The target is the co-chaperone protein HscB from Buchnera aphidicola.

Target sequence: MNYFTLFKLPKKFQINKDLLNQNFHKLQLKFHPDLFLNDSDSKKKWVLKKSIQINKGYTILKDSFNRSMYLLLLHGIKVDQEKLLSDNPCVLKKYFFLHEELETLKKKNNLDTMCFNDFLRRIEYEITDCENIINNEFRNKNWNEIINSTSQLLFLKKIKRKLKK

Starting minibinder sequence: MPSPERLIDFAERYLDEAEEDPDFAMIIYRFLKYARVNLPSSLVGRLEAAMRRLRAVLGIDDDDD

Predicted structure:
Amino acid sequence: MNYFTLFKLPKKFQINKDLLNQNFHKLQLKFHPDLFLNDSDSKKKWVLKKSIQINKGYTILKDSFNRSMYLLLLHGIKVDQEKLLSDNPCVLKKYFFLHEELETLKKKNNLDTMCFNDFLRRIEYEITDCENIINNEFRNKNWNEIINSTSQLLFLKKIKRKLKK
Amino acid sequence: MPSPERLIDFAERYLDEAEEDPDFAMIIYRFLKYARVNLPSSLVGRLEAAMRRLRAVLGIDDDDD
Repeated sequence: MNYFTLFKLPKKFQINKDLLNQNFHKLQLKFHPDLFLNDSDSKKKWVLKKSIQINKGYTILKDSFNRSMYLLLLHGIKVDQEKLLSDNPCVLKKYFFLHEELETLKKKNNLDTMCFNDFLRRIEYEITDCENIINNEFRNKNWNEIINSTSQLLFLKKIKRKLKK
Repeated sequence: MPSPERLIDFAERYLDEAEEDPDFAMIIYRFLKYARVNLPSSLVGRLEAAMRRLRAVLGIDDDDD
């Protein structure tokens, strides 16, 4: 079964996140294990499996990197770790210098909030731009391009995660 | 692209962190593969030591390079 169908979403990279959140909430309320305490053991087991499926699907679809990987899988595209992190000098160079810039910002210790927020906004813009590119590549079924863009998305999200710590 | 020495310096600086984060380990592994292309002989030992640690994290055999 497919998580897009579970949440009543079209099978596309770009999704309405508000609709995802609303349908996730509805499903959580409908299949909450506490509502079935007086039901048969087989019913409780089925509800628990459904609840796990709902949470897993939400975790995958709410994050654009995971959603891209899942959508590739639905199209029969097997992506291994080597293919995802293909040797692209431009992407590797960009990540190296972004990481060095992040470490320089951290070392100053006296980093004013403005410099840190400017870097974060830059990273968020690049993530959004990358997501728009991936969406267009899915429309055109450019599988190798999607894999490369999804790799870039992973790198950018890694940098963003280190910023928020 | 940064010089082979800068890429190896980067790898050595972050190996401990990379061993706890397989995605970061793969990124550094790719840096080291790039550094190998025009590698000065004086850096071979350092490069191979770093790559051995990263292969262990990533589950890659030495002959998969």

All structures and outcomes here are computed predictions, and none has been tested experimentally.

The first step was F31M, in the binder's second helix, where Phe31 lay against the target's Leu92, Tyr95 and Phe96. The modelled interaction got stronger, and the variant became the template. Met31 kept the same partners, and the binder's Arg30 gained a contact with the target's Asp87. A flexible methionine may fit this hydrophobic patch more easily than a rigid ring.

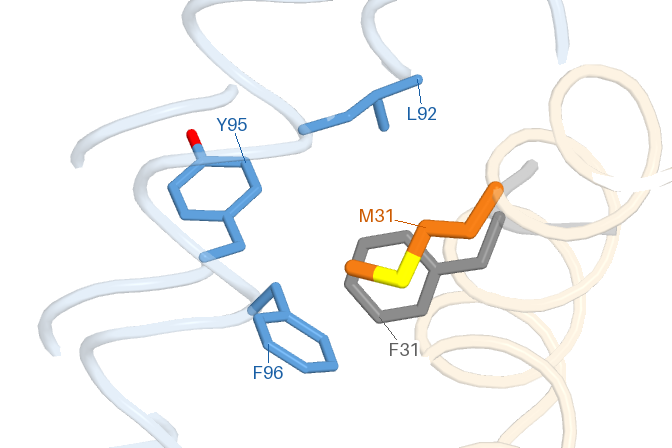
F31M beside the target's Leu92, Tyr95 and Phe96, with the old side chain in gray, the new one in orange and target residues in blue. Here and below, any dashes link polar atoms that lie close in one sampled model; the text follows the consensus of the predictions, so the two can differ.

Next came R6W in the first helix. The binder's Arg6 rested on the target's Phe96 and formed a salt bridge with its Glu100. The swap was predicted to be severely damaging and was dropped. The variant could not be placed reliably on the target. Arginine offers both a long aliphatic stem for the ring and a charge for the carboxylate, so losing the charge, adding bulk or both may have been responsible.

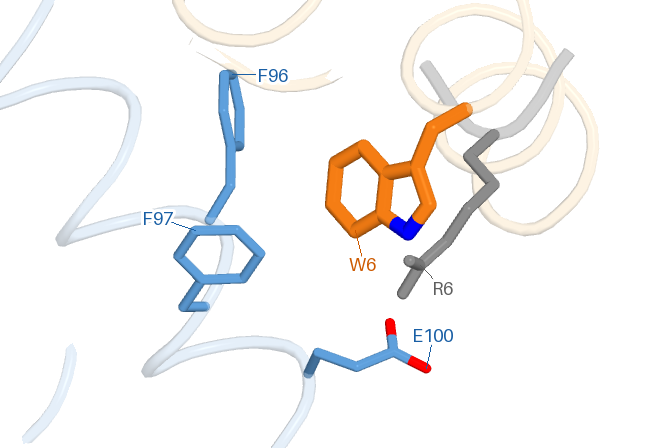
R6W with the target's Phe96, Phe97 and Glu100.

The third step combined P2F/R6V/D23H/M31V. The binder's Pro2 touched the target's Phe96 and Phe97, Arg6 spanned Phe96 and Glu100, and Met31 covered Leu92, Tyr95 and Phe96. Binder Asp23 lay near the target's Leu85 and Leu154 and paired with Lys158. This variant ranked far worse, leaving the template unchanged. No dependable binding arrangement emerged. Removing salt-bridging residues while changing the cover over Phe96 was plausibly too much, though no single swap can be blamed.

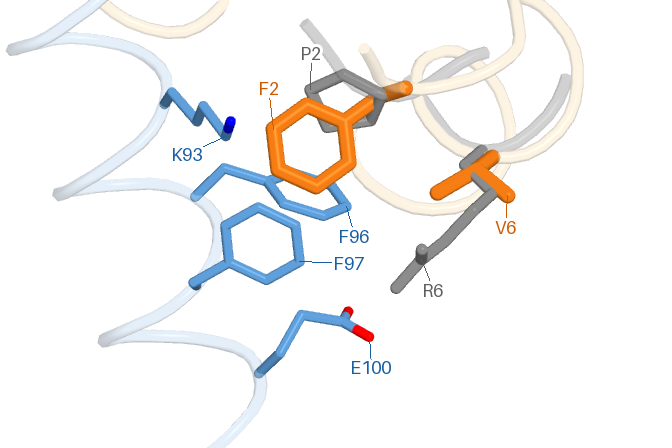
P2F and R6V, overlaid on the earlier design's pose, with the target's Lys93, Phe96, Phe97 and Glu100.

D23E/R30G changed the second helix. The binder's Asp23 was paired with the target's Lys158, beside Leu85 and Leu154, while binder Arg30 hydrogen-bonded to the backbone of Leu85 and touched Asp87 and Leu92. The pair was expected to enhance affinity and was carried forward. Glu23 kept Leu85 and Lys158, and added a hydrogen bond to the target's Gln81 and a salt bridge to its Arg161. Gly30 only grazed the target, but the binder's Met26 now met Glu82 and Ser86. Some contacts lapsed, including the salt bridge from binder Arg6. Glutamate's longer reach and the room left by glycine could each have helped.

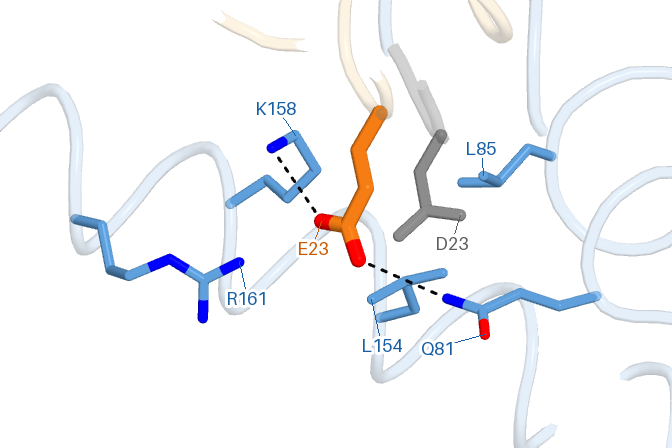
D23E with the target's Gln81, Leu85, Leu154, Lys158 and Arg161.

In M31W/K33S, the binder's Met31 had been touching the target's Leu92 and Phe96, and its Lys33 had a salt bridge to Asp87. The variant scored far below the template and was discarded. Trp31 hydrogen-bonded to the backbone of the target's Leu92 and also reached Tyr95 and His99, whereas Ser33 made no lasting contact. Pairings along the binder's first helix shifted too. The large ring may have nudged the binder out of position, or the lost salt bridge may have been costly. Either way, a wider set of contacts at position 31 did not ensure a better design.

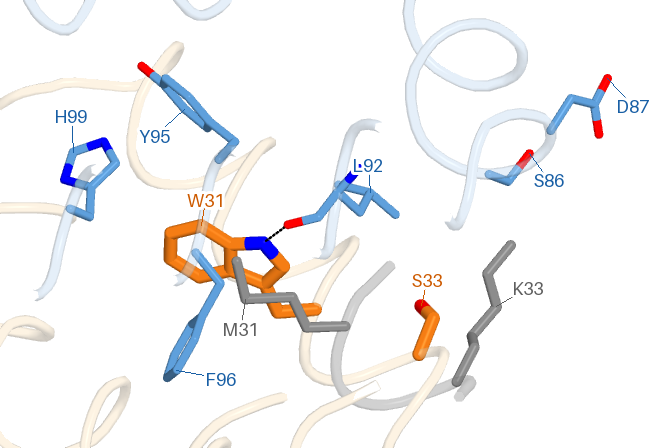
M31W and K33S with the target's Ser86, Asp87, Leu92, Tyr95, Phe96 and His99.

D63A altered the binder's acidic tail, where Asp63 had no regular partner on the target. The ranking hardly moved, and the template stayed. Ala63 was equally uninvolved, which suggests that this charge contributed little.

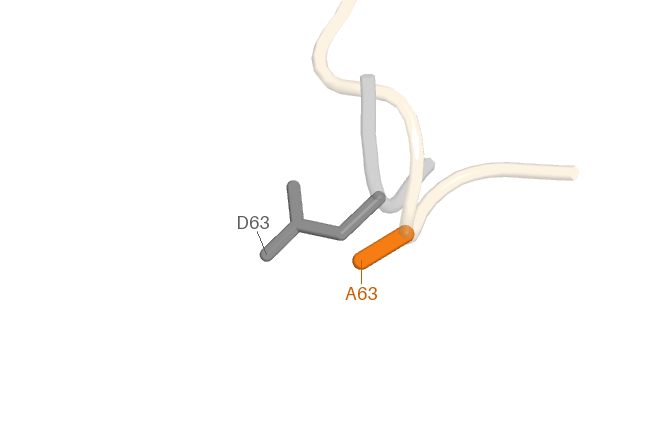
D63A, with no target residue near enough to be drawn.

The seventh step was M31D/Y34E. The binder's Met31 sat against the target's Leu92 and Phe96, while Tyr34 touched Pro89 and Leu92 and hydrogen-bonded to the backbone of Asp87. A large loss of affinity was predicted, and neither swap was kept. The position of the binder became uncertain. Carboxylates are costly to bury against nonpolar side chains, and the target's nearby Asp87 could also have repelled them.

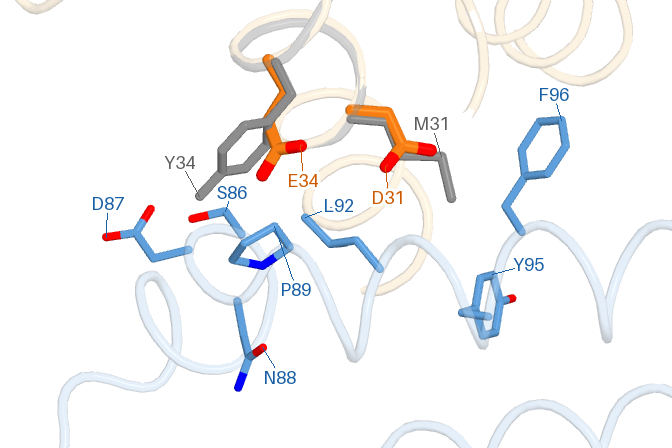
Y34E and M31D, overlaid on the earlier design's pose, with the target's Ser86, Asp87, Asn88, Pro89, Leu92, Tyr95 and Phe96.

A50L lay in the binder's third helix, where Ala50 did not engage the target. It was predicted to be tolerated without benefit and was not adopted. Leu50 also stayed clear of the interface, so its added bulk apparently had nothing on the target to act on.

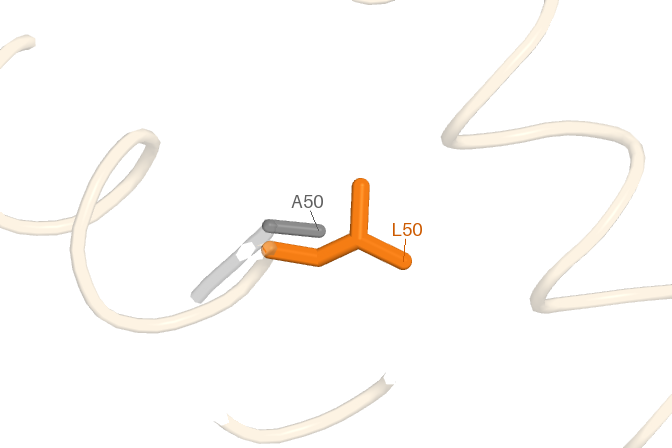
A50L, with no target residue close enough to show.

R13Q/E17R/M26I/K33Y followed. The binder's Arg13, Glu17 and Lys33 formed salt bridges with the target's Glu100, Lys162 and Asp87, respectively, and binder Met26 lay along Glu82, Leu85 and Ser86. The modelled interaction got much weaker, so the template was retained. No trustworthy complex was obtained. Lost charge pairing is a likely cause, particularly with an arginine put where an acid had faced the target's Lys162, but the branched Ile26 may have contributed.

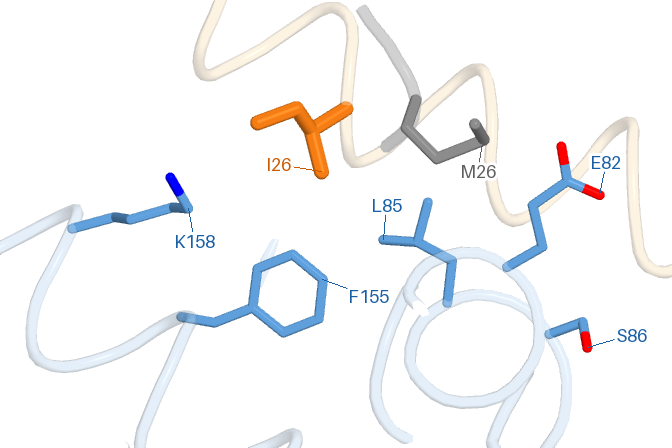
M26I with the target's Glu82, Leu85, Ser86, Phe155 and Lys158.

The tenth step, A50L/D61S, paired the third-helix swap with one in the tail. Neither Ala50 nor Asp61 of the binder had a persistent target contact. The variant scored about level with the template and did not replace it. The new side chains found no partners either, consistent with both positions lying outside the interface.

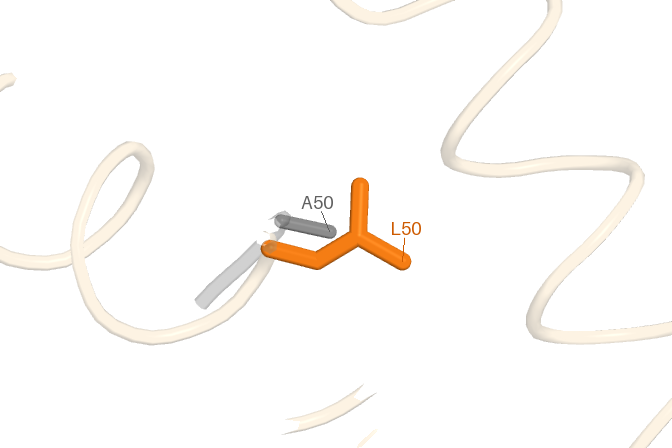
A50L in the A50L/D61S variant, with no target residue within drawing range.

Then came L7V/Y14N/V37L/D61S. In the first helix, the binder's Leu7 touched the target's Phe96, and Tyr14 lay against His99 and Glu103. Binder Val37 and Asp61 made no consistent contact. The combination was predicted to be advantageous and became the template. Asn14 hydrogen-bonded to the target's Glu103, Val7 only brushed Phe96, and Leu37 and Ser61 remained out of contact. The binder's Arg6 regained its salt bridge to Glu100, Arg13 added one to Glu103, and Met31 touched Tyr95 again, although Met1 lost Pro89 and Phe10 lost Glu100. Smaller side chains may have let the first helix bring its arginines closer to the target's acids, but none of these swaps was tested alone.

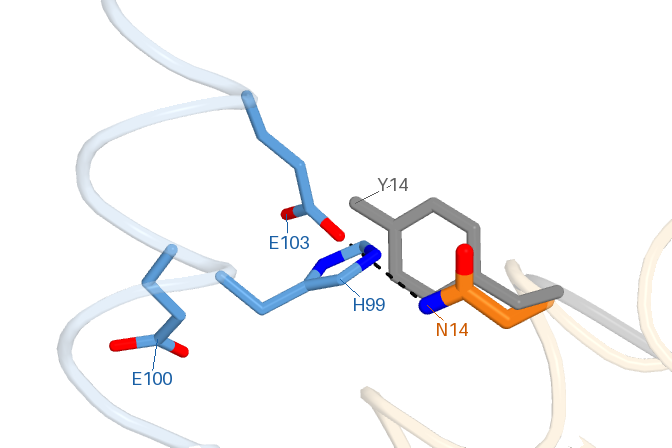
Y14N with the target's His99, Glu100 and Glu103.

S42P replaced the binder's Ser42, a third-helix residue with no stable hold on the target. Predicted affinity was essentially unchanged, and the swap was left out. Pro42 did not engage the target, though the binder's Phe10 touched Glu100 again. Proline is often accommodated near the start of a helix, which may explain the tolerance.

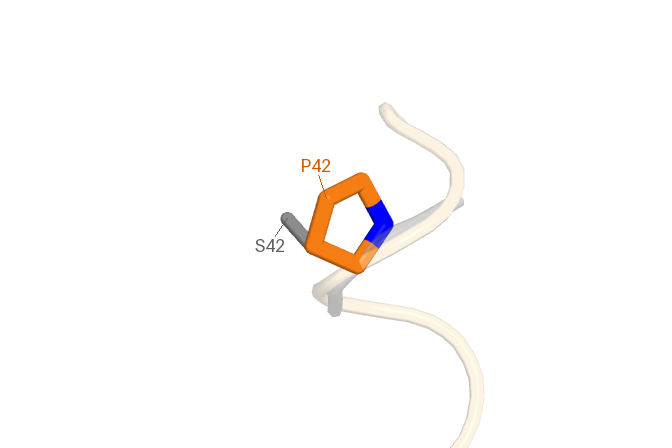
S42P, with no target residue close enough to appear.

In the thirteenth step, E23W, the binder's Glu23 had been hydrogen-bonding to the target's Gln81, touching Leu85 and pairing with Lys158. The variant ranked worse and was set aside. Trp23 lay against the target's Gln81, Leu84, Leu154 and Lys158 without the hydrogen bond or salt bridge. The binder's Met26 traded Glu82 and Ser86 for Gln81, and Ile27 lost Leu85. The ring's nonpolar contacts apparently could not make up for the lost polar ones and the disturbed neighbours.

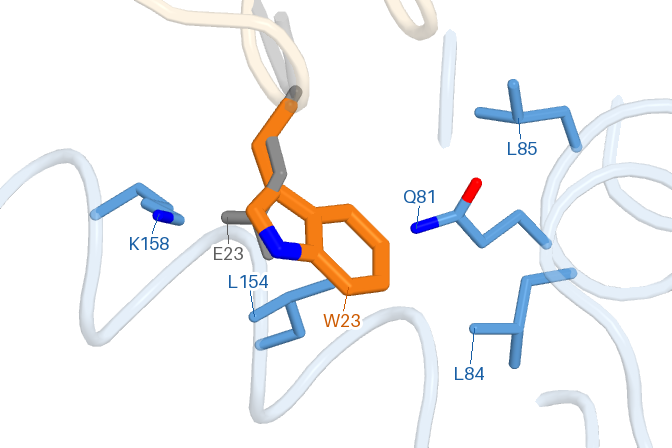
E23W with the target's Gln81, Leu84, Leu85, Leu154 and Lys158.

V7L/F10L/E17N/I27A involved both contacting helices. The binder's Val7 skimmed the target's Phe96, Phe10 covered Phe96 and His99, and Glu17 paired with Lys162. Binder Ile27 nestled among Leu85, Tyr95, Phe155 and Lys158. These swaps were expected to reduce affinity sharply and were not retained. The binder had no well-defined placement. Leu7 had been present in earlier templates, so the smaller side chains at positions 10 and 27 and the lost charge at 17 are likelier causes.

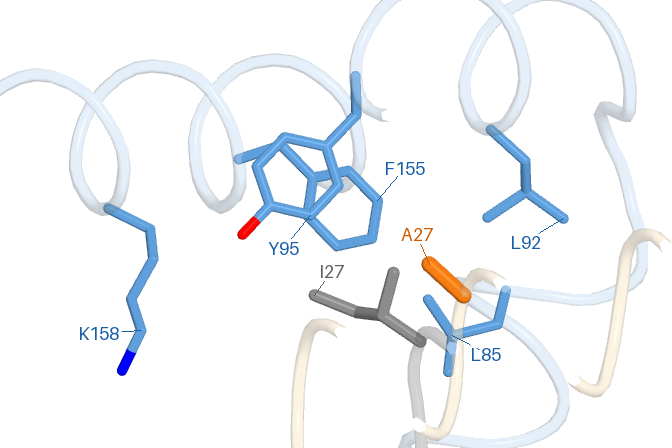
I27A with the target's Leu85, Leu92, Tyr95, Phe155 and Lys158.

The next step was R6W/F24M. The binder's Arg6 again spanned the target's Phe96 and Glu100, and Phe24 rested against Tyr95 and His99. The variant scored far below the template, which stood. Its arrangement on the target could not be resolved with confidence. R6W alone had done similar harm to an earlier template and could account for the result, so little can be concluded about Met24.

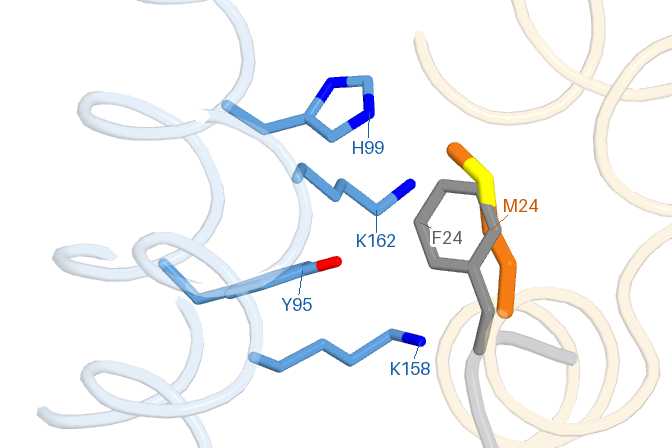
F24M with the target's Tyr95, His99, Lys158 and Lys162.

P22G/E23D/F24E/G30F centred on the second helix. The binder's Pro22 had no regular target partner, Glu23 engaged the target's Gln81, Leu85 and Lys158, Phe24 touched Tyr95 and His99, and Gly30 lay lightly against Ser86 and Leu92. The modelled interaction got weaker, and the swaps were dropped. Gly22 stayed out of contact, and Asp23 kept the Gln81 hydrogen bond but lost its salt bridge. Glu24 hydrogen-bonded to the target's Tyr95 and His99 and paired with Lys158 and Lys162, while Phe30 met Glu82, Leu85 and Ser86. The binder's Lys33 and Tyr34 lost their bonds to Asp87, with Tyr34 bonding to the Ser86 backbone instead. The new pairings may not have repaid the cost of partly burying an acid, or Phe30 may have displaced its neighbours.

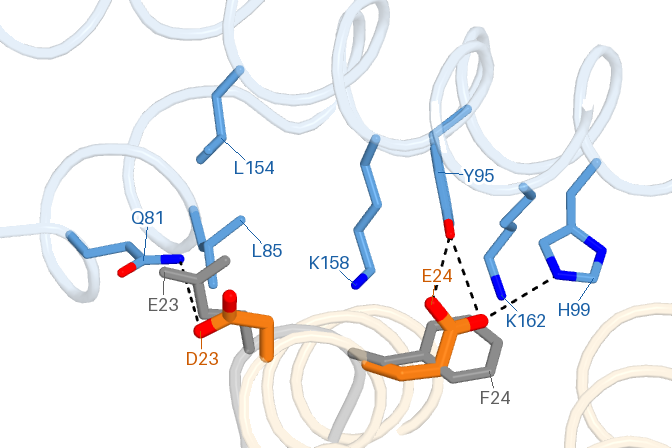
F24E and E23D with the target's Gln81, Leu85, Tyr95, His99, Leu154, Lys158 and Lys162.

The best design overall was the template from the eleventh step, carrying L7V/Y14N/D23E/R30G/F31M/V37L/D61S. It ranked far better than the starting design, and its interface was predicted with confidence.

Final sequence: MPSPERVIDFAERNLDEAEEDPEFAMIIYGMLKYARLNLPSSLVGRLEAAMRRLRAVLGISDDDD

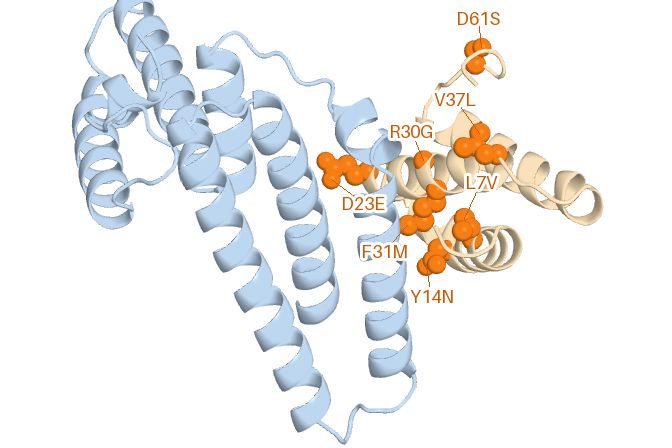
The whole final complex, with the target in pale blue, the binder in pale orange and side chains that differ from the start as orange spheres.

The predictions favor a binder that covers the target's Leu85, Leu92, Tyr95, Phe96 and Phe155 with nonpolar side chains. Methionine was preferred to phenylalanine at binder position 31. Pro2, Phe10, Phe24, Met26, Ile27 and Tyr34 supplied much of the remaining cover, although they were only ever changed alongside other residues.

Around that core, the predictions favor matched charges: binder Arg6 and Arg13 toward the target's Glu100 and Glu103, binder Lys33 toward Asp87, and binder Glu17, Asp21 and Glu23 toward Lys158 and Lys162. Small residues at binder positions 7, 14 and 30 accompanied the predicted gains, with Asn14 bonding to the target's Glu103. The clearest thing to avoid is tryptophan in place of the binder's Arg6 or Glu23. Combinations that put acids on the hydrophobic patch, shrank the residues covering it or removed several salt bridges also fared poorly, while swaps confined to the third helix and tail made little predicted difference.